The target is an Inner membrane component of T3SS domain-containing protein from Alkalispirochaeta, possibly just one domain of it.

Target sequence: MDPSWKVCPVCIAPVVGWLVWQKNGIPRQVFTLHEGRSVIGCGADCEVRLRGEGVARQHAQIVFSGSTARITKLSESAALTVNFEETASAPLIDGDLLKIGEEDFKFKCL

Starting nanobody, numbered sequentially along the chain: QVQLVETGGGLVQPGGSLRLSCTASGFTFSRRVMTWYRQAPGKQRELVAVIFLRDSDANYTDSVRGRFTISRDNTKNMVYLQMNSLKPEDTAVYYCNVDNDSSWGQGTQVTVSS

This is the structural model for those sequences.
């Protein structure tokens, strides 16, 4: 196996970021984000698989392009808030606060 | 494949201290988030502490904040949990983990009892 593949045995892209699931600022779980496109939702094929209320099957995506990241809704009915502002799409920087459906997250990156 | 080995548990009196260690292999340690979880009998596994890429970038569940300190040594591929002012409710098996990976070690038992 090519050593360049060793970031994750089932993933083909390196880990470049994380979503920290939180309740009232208390961390509960960490999800990995990979270079390129990471899909967030309740669907079985989502890279970040959530089970919370109001989560669409393919709810949002985070795309890393070089040193920049952007989150974008994949469904009009999907609720997405970035730093307390409801939006369809926004750039992300380390420490940004997200609400995806009814669940709160902190975005972290390299 | 990810391998995680927890050590440093034991029996300690309330108010005592322990330092847990986790040796990690099978991934690029310095670029990954490390966590400590614990599981008490009859309870679900809960996150205790998370450390990002630097020691200064850590967070904790409320019940251990101010008492526990997570740290890492990227040259040795190790993560630590310094546990001070231990209470009986800290009794659990402690596990380390690398971000959302489903691979778990055997854990290390911490028992706080008078």
């Amino acid at each position: 196996m090519d050593p360049s593949w060793k970031v994750c045995p089932v993933c083909i892209a390196p880990v470049v970021g994380w979503l920290v699931w939180q309740k009232n600022g208390i961390p509960r779980q960490v999800f990995t984000l990979h270079e390129g496109r990471s899909v967030i939702g309740c669907g079985a094929d989502c890279e970040v698989r959530l089970r919370g209320e109001g989560v669409a099957r393919q709810h949002a995506q985070i795309v890393f392009s070089g040193s920049t990241a952007r989150i974008t809704k994949l469904s009009e009915s999907a609720a997405l808030t970035v730093n307390f502002e409801e939006t369809a799409s926004a750039p992300l920087i380390d420490g940004d606060l997200l609400k995806i459906g009814e669940e709160d997250f902190k975005f972290k990156c390299l | 494949q990810v391998q995680l080995v927890e050590t440093g548990g034991g029996l300690v009196q309330p108010g005592g201290s322990l330092r847990l260690s986790c040796t990690a292999s099978g991934f690029t340690f310095s670029r990954r988030v490390m966590t400590w979880y614990r599981q008490a009998p009859g309870k679900q596994r809960e996150l205790v502490a998370v450390i990002f890429l630097r020691d200064s970038d850590a967070n904790y569940t409320d019940s251990v904040r101010g008492r526990f300190t997570i740290s890492r040594d990227n040259t040795k591929n190790m993560v630590y949990l310094q546990m001070n002012s231990l209470k009986p409710e800290d009794t659990a098996v402690y596990y380390c983990n690398v971000d959302n990976d489903s691979s778990w070690g055997q854990g290390t038992q911490v028992t706080v009892s008078s």

However plausible they look, all the structures and binding effects here are computed, not measured.

## Design 1: F52->N

Could F52->N weaken the interaction with the target?

Prediction: Yes, it likely weakens it a great deal. F52, in the binder's CDR2 loop, rests against the target's strand residues V20 and K108. With asparagine there, no reliable pose emerges. A small polar amide is probably a poor substitute for a broad ring that can cover a valine and the hydrocarbon stem of a lysine. The starting design remains the running best.

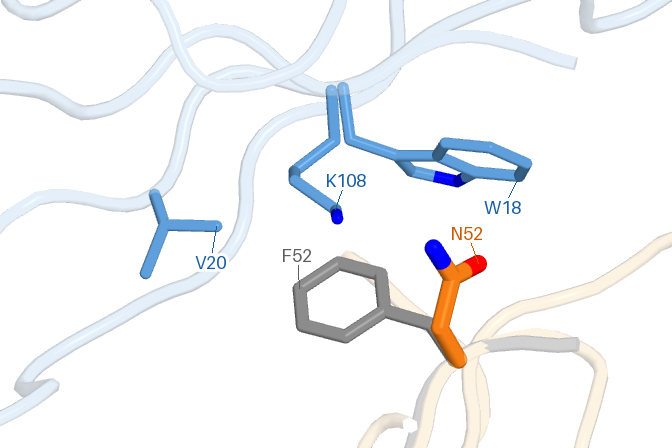
F52->N, overlaid on the earlier pose near target W18, V20 and K108, with the old side chain gray, the new one orange and target residues blue. Here and below, any dashes link polar atoms that lie close in one sampled model; the text counts only contacts that most of the models share.

## Design 2: N59->D

Is the N59->D variant a stronger binder?

Prediction: Yes, stronger. N59, in CDR2, lies against target P27 and hydrogen bonds to the backbone of target G25. Aspartate, similar in shape but negatively charged, keeps the P27 contact and gives up the hydrogen bond. The contacts do not explain the gain. N59->D is carried into the running best.

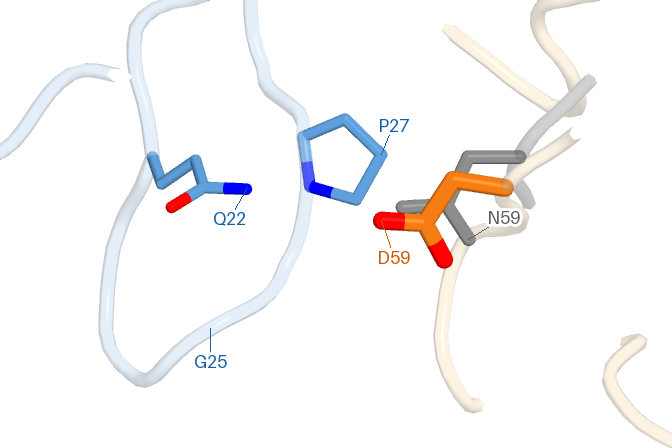
N59->D beside target Q22, G25 and P27.

## Design 3: R31->W, V33->Y, R54->E

If R31->W, V33->Y and R54->E were made together, would binding to the target suffer?

Prediction: Yes, severely. In the running best, CDR1 residues R31 and V33 touch target L110 and W18 respectively, while R54 in CDR2 forms a salt bridge with target D94. The variant cannot be placed with confidence. The new rings may crowd the interface, and glutamate may repel D94, but no single mutation can be blamed. All three are dropped.

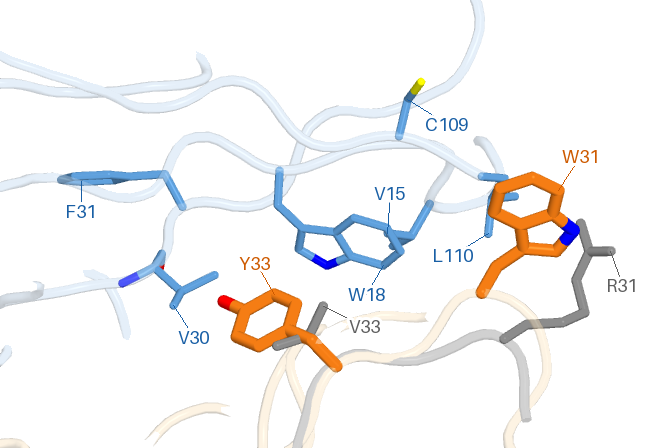
R31->W and V33->Y, overlaid on the earlier pose near target V15, W18, V30 and L110.

## Design 4: L53->P

Could L53->P weaken the interaction with the target?

Prediction: Unlikely; it should strengthen it greatly. At this CDR2 position, leucine and proline both nestle against target W18 and L110. The differences appear elsewhere: the binder's N100 gains a hydrogen bond to the backbone of target V30, and the binder's D57 is no longer close to the like charge of target D94. Proline restricts the backbone, so it may hold CDR2 in a shape that seats the whole binder better. L53->P joins the running best.

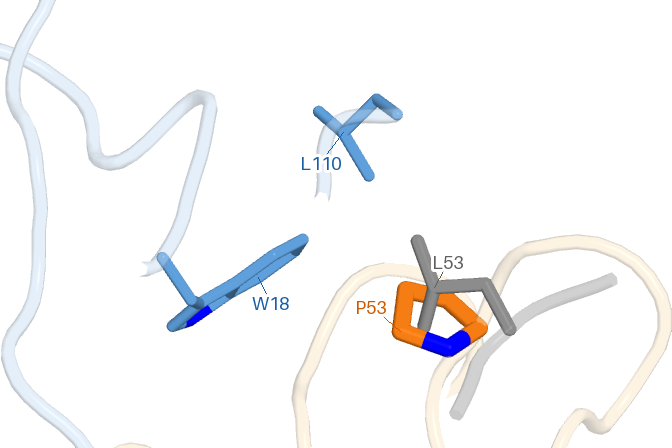
L53->P beside target W18 and L110.

## Design 5: N100->S

Is the N100->S variant a stronger binder?

Prediction: No, it binds about as well. N100, in CDR3, leans on target V30 and hydrogen bonds to its backbone. The shorter serine keeps the bond but loses the packing, which suggests that this packing adds little. The running best retains N100.

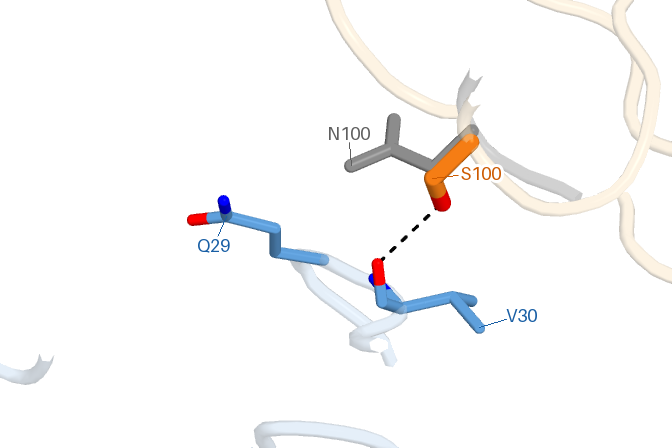
N100->S beside target Q29 and V30.

## Design 6: V50->M

If V50->M were made, would binding to the target suffer?

Prediction: No, it would hold steady. The binder's V50, in CDR2, only grazes target V30. Methionine reaches further and meets target V20, P27 and V30. That nonpolar patch suits it chemically, but the cost of ordering a flexible side chain may cancel the benefit. V50 stays.

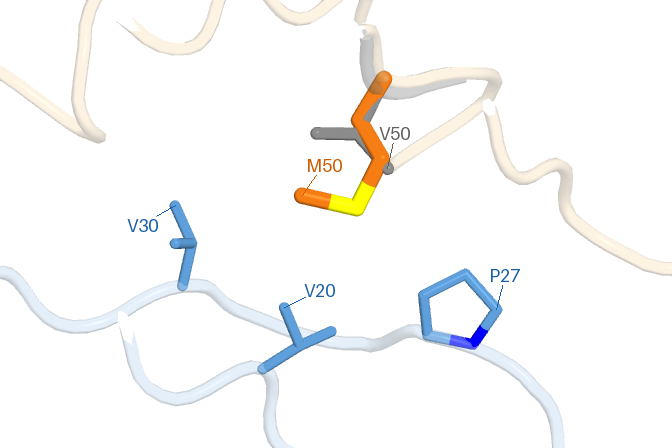
V50->M among target V20, P27 and V30.

## Design 7: F52->L

Could F52->L weaken the interaction with the target?

Prediction: Yes, it likely weakens it sharply. Leucine is nonpolar, like the phenylalanine that covers target V20 and K108, yet the variant finds no dependable pose. Since asparagine fares just as poorly, hydrophobicity alone seems insufficient, and the ring's size and flatness may matter. F52 is kept.

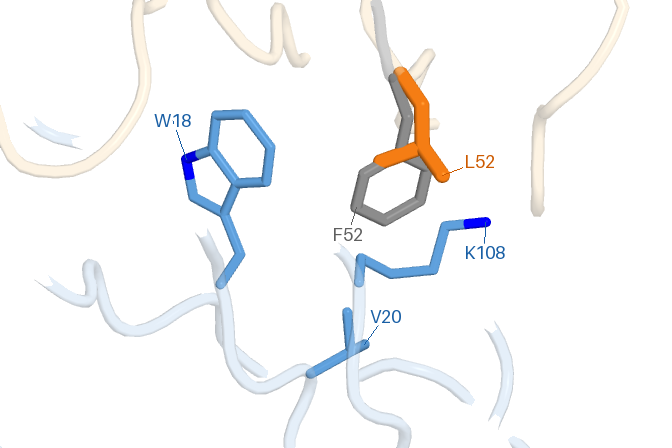
F52->L, overlaid on the earlier pose near target W18, V20 and K108.

## Design 8: V33->A, M34->L, N100->S

Is the variant with V33->A, M34->L and N100->S a stronger binder?

Prediction: Yes, stronger. In CDR1, alanine preserves valine's contact with target W18, and position 34 has no lasting contact with the target before or after. In CDR3, S100 both touches target V30 and bonds to its backbone, as N100 does. The new feature is that the binder's F52 now also reaches W18.

A smaller residue at 33 may make room for that contact, while L34 could act through the binder's own fold. N100->S makes little difference alone, but the credit cannot be divided within this combination. All three mutations enter the running best.

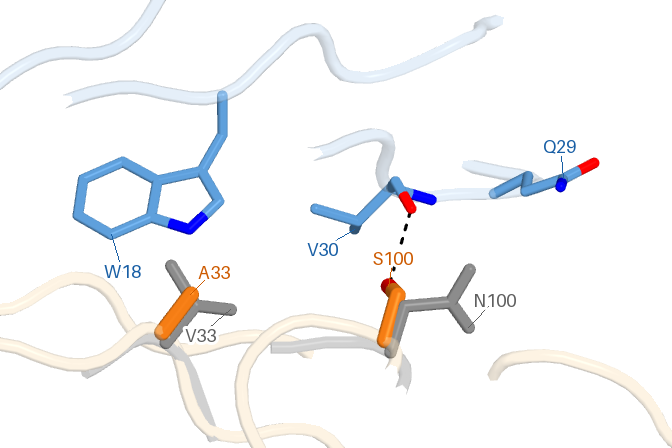
N100->S and V33->A near target W18, Q29 and V30.

## Design 9: S100->K

If S100->K were made, would binding to the target suffer?

Prediction: No, it would stay much the same. Lysine gives up serine's hydrogen bond and packing with target V30, and merely brushes target Q29. Meanwhile, the binder's R32 comes to rest on target V15. Either that contact compensates or the bond to V30 is worth little. The running best keeps S100.

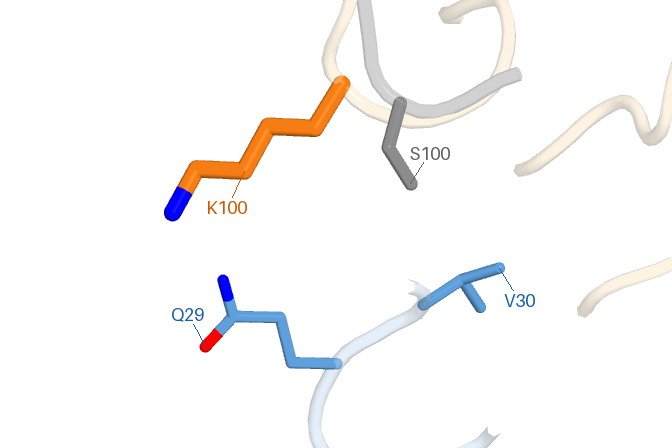
S100->K beside target Q29 and V30.

## Design 10: F52->Q

Could F52->Q weaken the interaction with the target?

Prediction: Yes, it likely weakens it drastically. The binder's F52 now spans target W18, V20 and K108, and glutamine retains only K108. It has length, but apparently lacks the broad nonpolar face needed to cover the tryptophan and valine. The mutation is discarded.

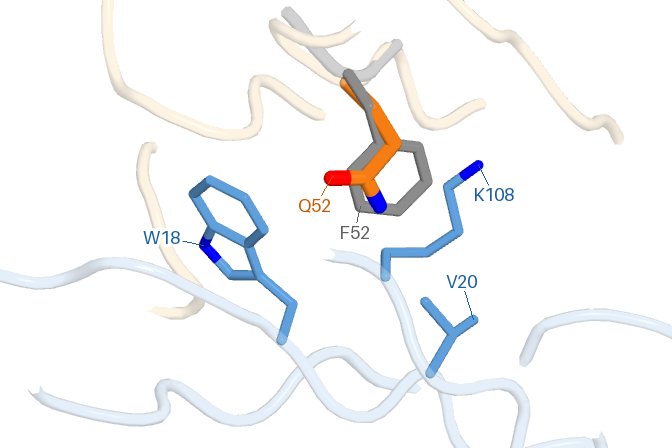
F52->Q beside target W18, V20 and K108.

## Design 11: F52->D

Is the F52->D variant a stronger binder?

Prediction: No, it is a much weaker binder. Aspartate could in principle pair with target K108, but no trustworthy pose results. Removing the ring from target W18 and V20, and putting a charge against their nonpolar surfaces, probably costs more than a salt bridge could repay. F52 remains.

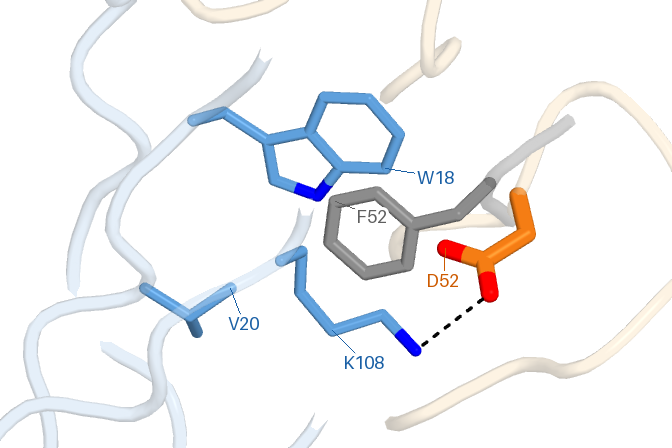
F52->D near target W18, V20 and K108.

## Design 12: A33->V

If A33->V were made, would binding to the target suffer?

Prediction: No, it would hold steady. Restoring valine in CDR1 maintains this position's contact with target W18, while the binder's F52 loses its own contact with that tryptophan. This fits the idea that alanine makes room for the ring. It also suggests that neither A33 nor the extra ring contact accounts by itself for the gain in design 8. A33 stays in the running best.

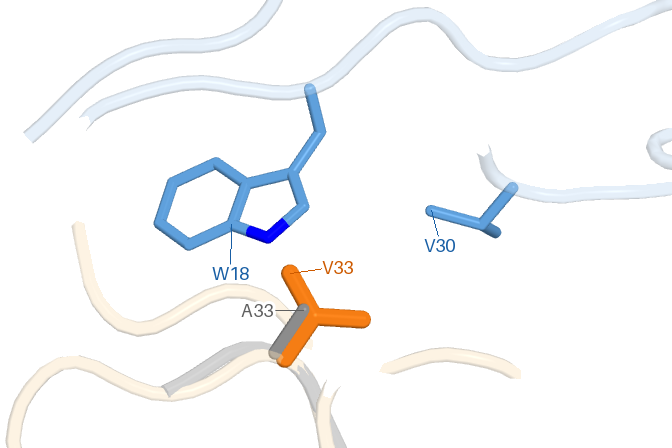
A33->V near target W18 and V30.

## Design 13: F52->I

Could F52->I weaken the interaction with the target?

Prediction: Yes, it likely weakens it. Isoleucine keeps phenylalanine's contacts with target W18 and K108 but loses V20. The setback is milder than with the other replacements so far, and again suggests that a smaller side chain cannot cover the whole patch. Why isoleucine does better than leucine is unclear, and the two sit in different backgrounds. F52 is retained.

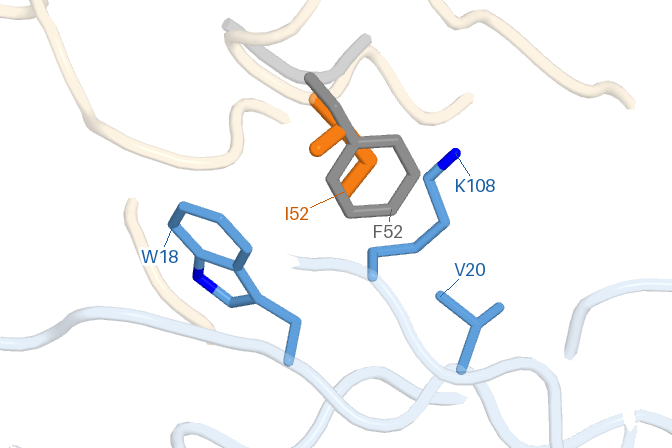
F52->I beside target W18, V20 and K108.

## Design 14: F52->Y, D59->Y, D99->L

Is the variant with F52->Y, D59->Y and D99->L a stronger binder?

Prediction: No, it is far weaker. In the running best, F52 covers target W18, V20 and K108, and D59 touches target P27. D99, in CDR3, hydrogen bonds to target W18 and lies against target T32. The variant yields no convincing pose.

Leucine's side chain cannot make that hydrogen bond, and either tyrosine might be hard to accommodate. Because the mutations come together, they do not show whether tyrosine alone would work at 52. None is carried forward.

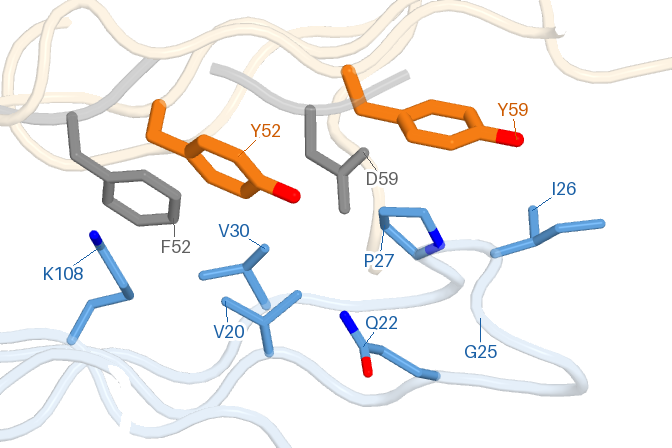
F52->Y and D59->Y near target V20, Q22, G25, I26, P27, V30 and K108.

## Design 15: T35->K

If T35->K were made, would binding to the target suffer?

Prediction: No, it would change little. T35, at the end of CDR1, scarcely reaches target V30. Lysine's longer chain settles against that valine, but the binder's S100 loses its hydrogen bond to the V30 backbone. The changes may offset each other, or both may be minor. T35 stays.

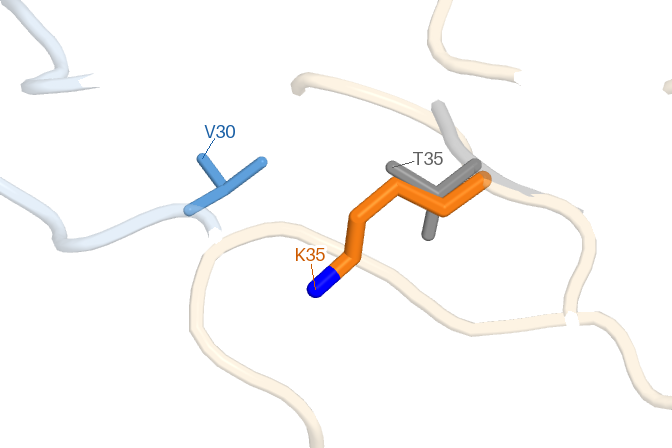
T35->K beside target V30.

## Design 16: D57->R

Could D57->R weaken the interaction with the target?

Prediction: Yes, it likely weakens it. D57, in CDR2, forms a salt bridge with target K108, whereas arginine makes only glancing contact with that lysine. Reversing the charge removes an attraction and brings positive groups together, which plausibly explains the loss. The running best keeps D57.

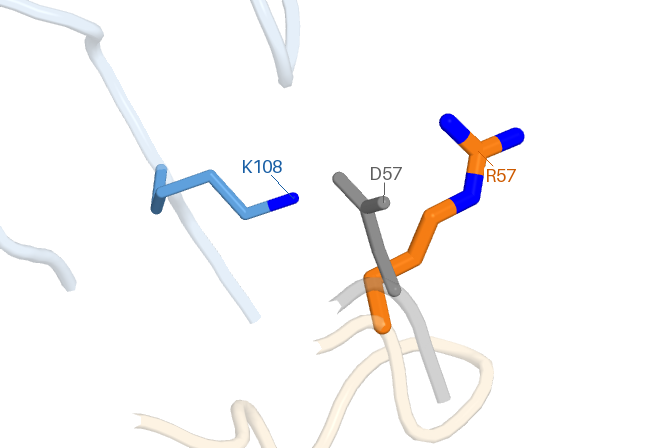
D57->R beside target K108.

## Design 17: V50->I, D59->W, S100->Y

Is the variant with V50->I, D59->W and S100->Y a stronger binder?

Prediction: No, it is considerably weaker. In CDR2, I50 presses on target V30, which valine only skims, and W59 extends beyond target P27 to V20, Q22 and K106. In CDR3, Y100 trades serine's hydrogen bond and packing at V30 for contact with target Q29.

Broader contact does not guarantee a better fit. The large rings may disturb how the binder sits, or the aspartate at 59 may be missed, but the cause is not isolated. All three mutations are dropped.

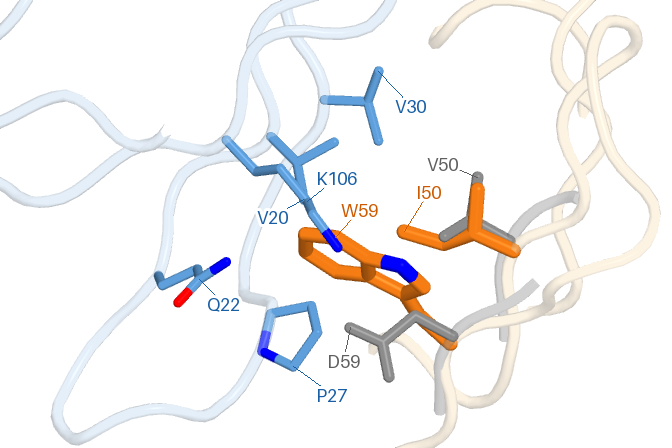
D59->W and V50->I near target V20, Q22, P27, V30 and K106.

## What the target wants

The overall best is design 8, which carries V33->A, M34->L, L53->P, N59->D and N100->S. It has a confidently modelled interface and is predicted to bind far better than the starting nanobody.

Final sequence: QVQLVETGGGLVQPGGSLRLSCTASGFTFSRRALTWYRQAPGKQRELVAVIFPRDSDADYTDSVRGRFTISRDNTKNMVYLQMNSLKPEDTAVYYCNVDSDSSWGQGTQVTVSS

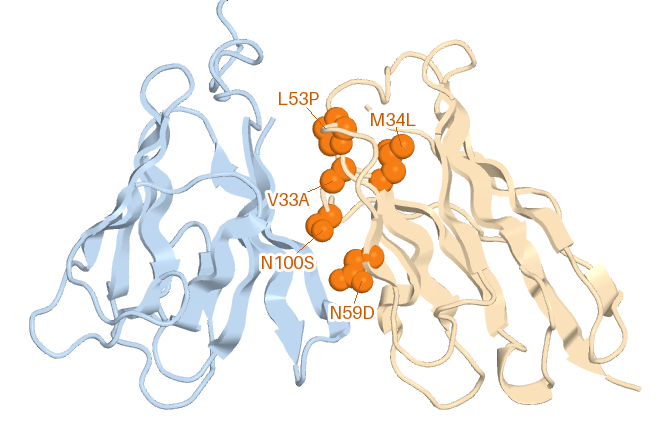
The final complex, with the target pale blue, the binder pale orange and the side chains that differ from the start as orange spheres.

The predictions favor a binder built around CDR2. They call for phenylalanine at 52, covering target W18, V20 and K108, and for proline at 53, against target W18 and L110, which brings the largest modelled gain. They also prefer aspartate at 57, paired with target K108, and aspartate over asparagine at 59, beside target P27.

Around this core, the binder's R54 pairs with target D94 and bonds to the L110 backbone, D99 hydrogen bonds to target W18, and R31 rests on target L110. These are sensible to keep, though none is tested alone. Framework residues L47 and D62 meet the target's I26 to R28 stretch and are never varied.

Other binder positions look more forgiving. Alanine or valine serves at 33, threonine or lysine at 35, valine or methionine at 50, and asparagine, serine or lysine at 100. The predictions argue against smaller or polar replacements for F52, a positive charge at 57, and installing several bulky side chains at once.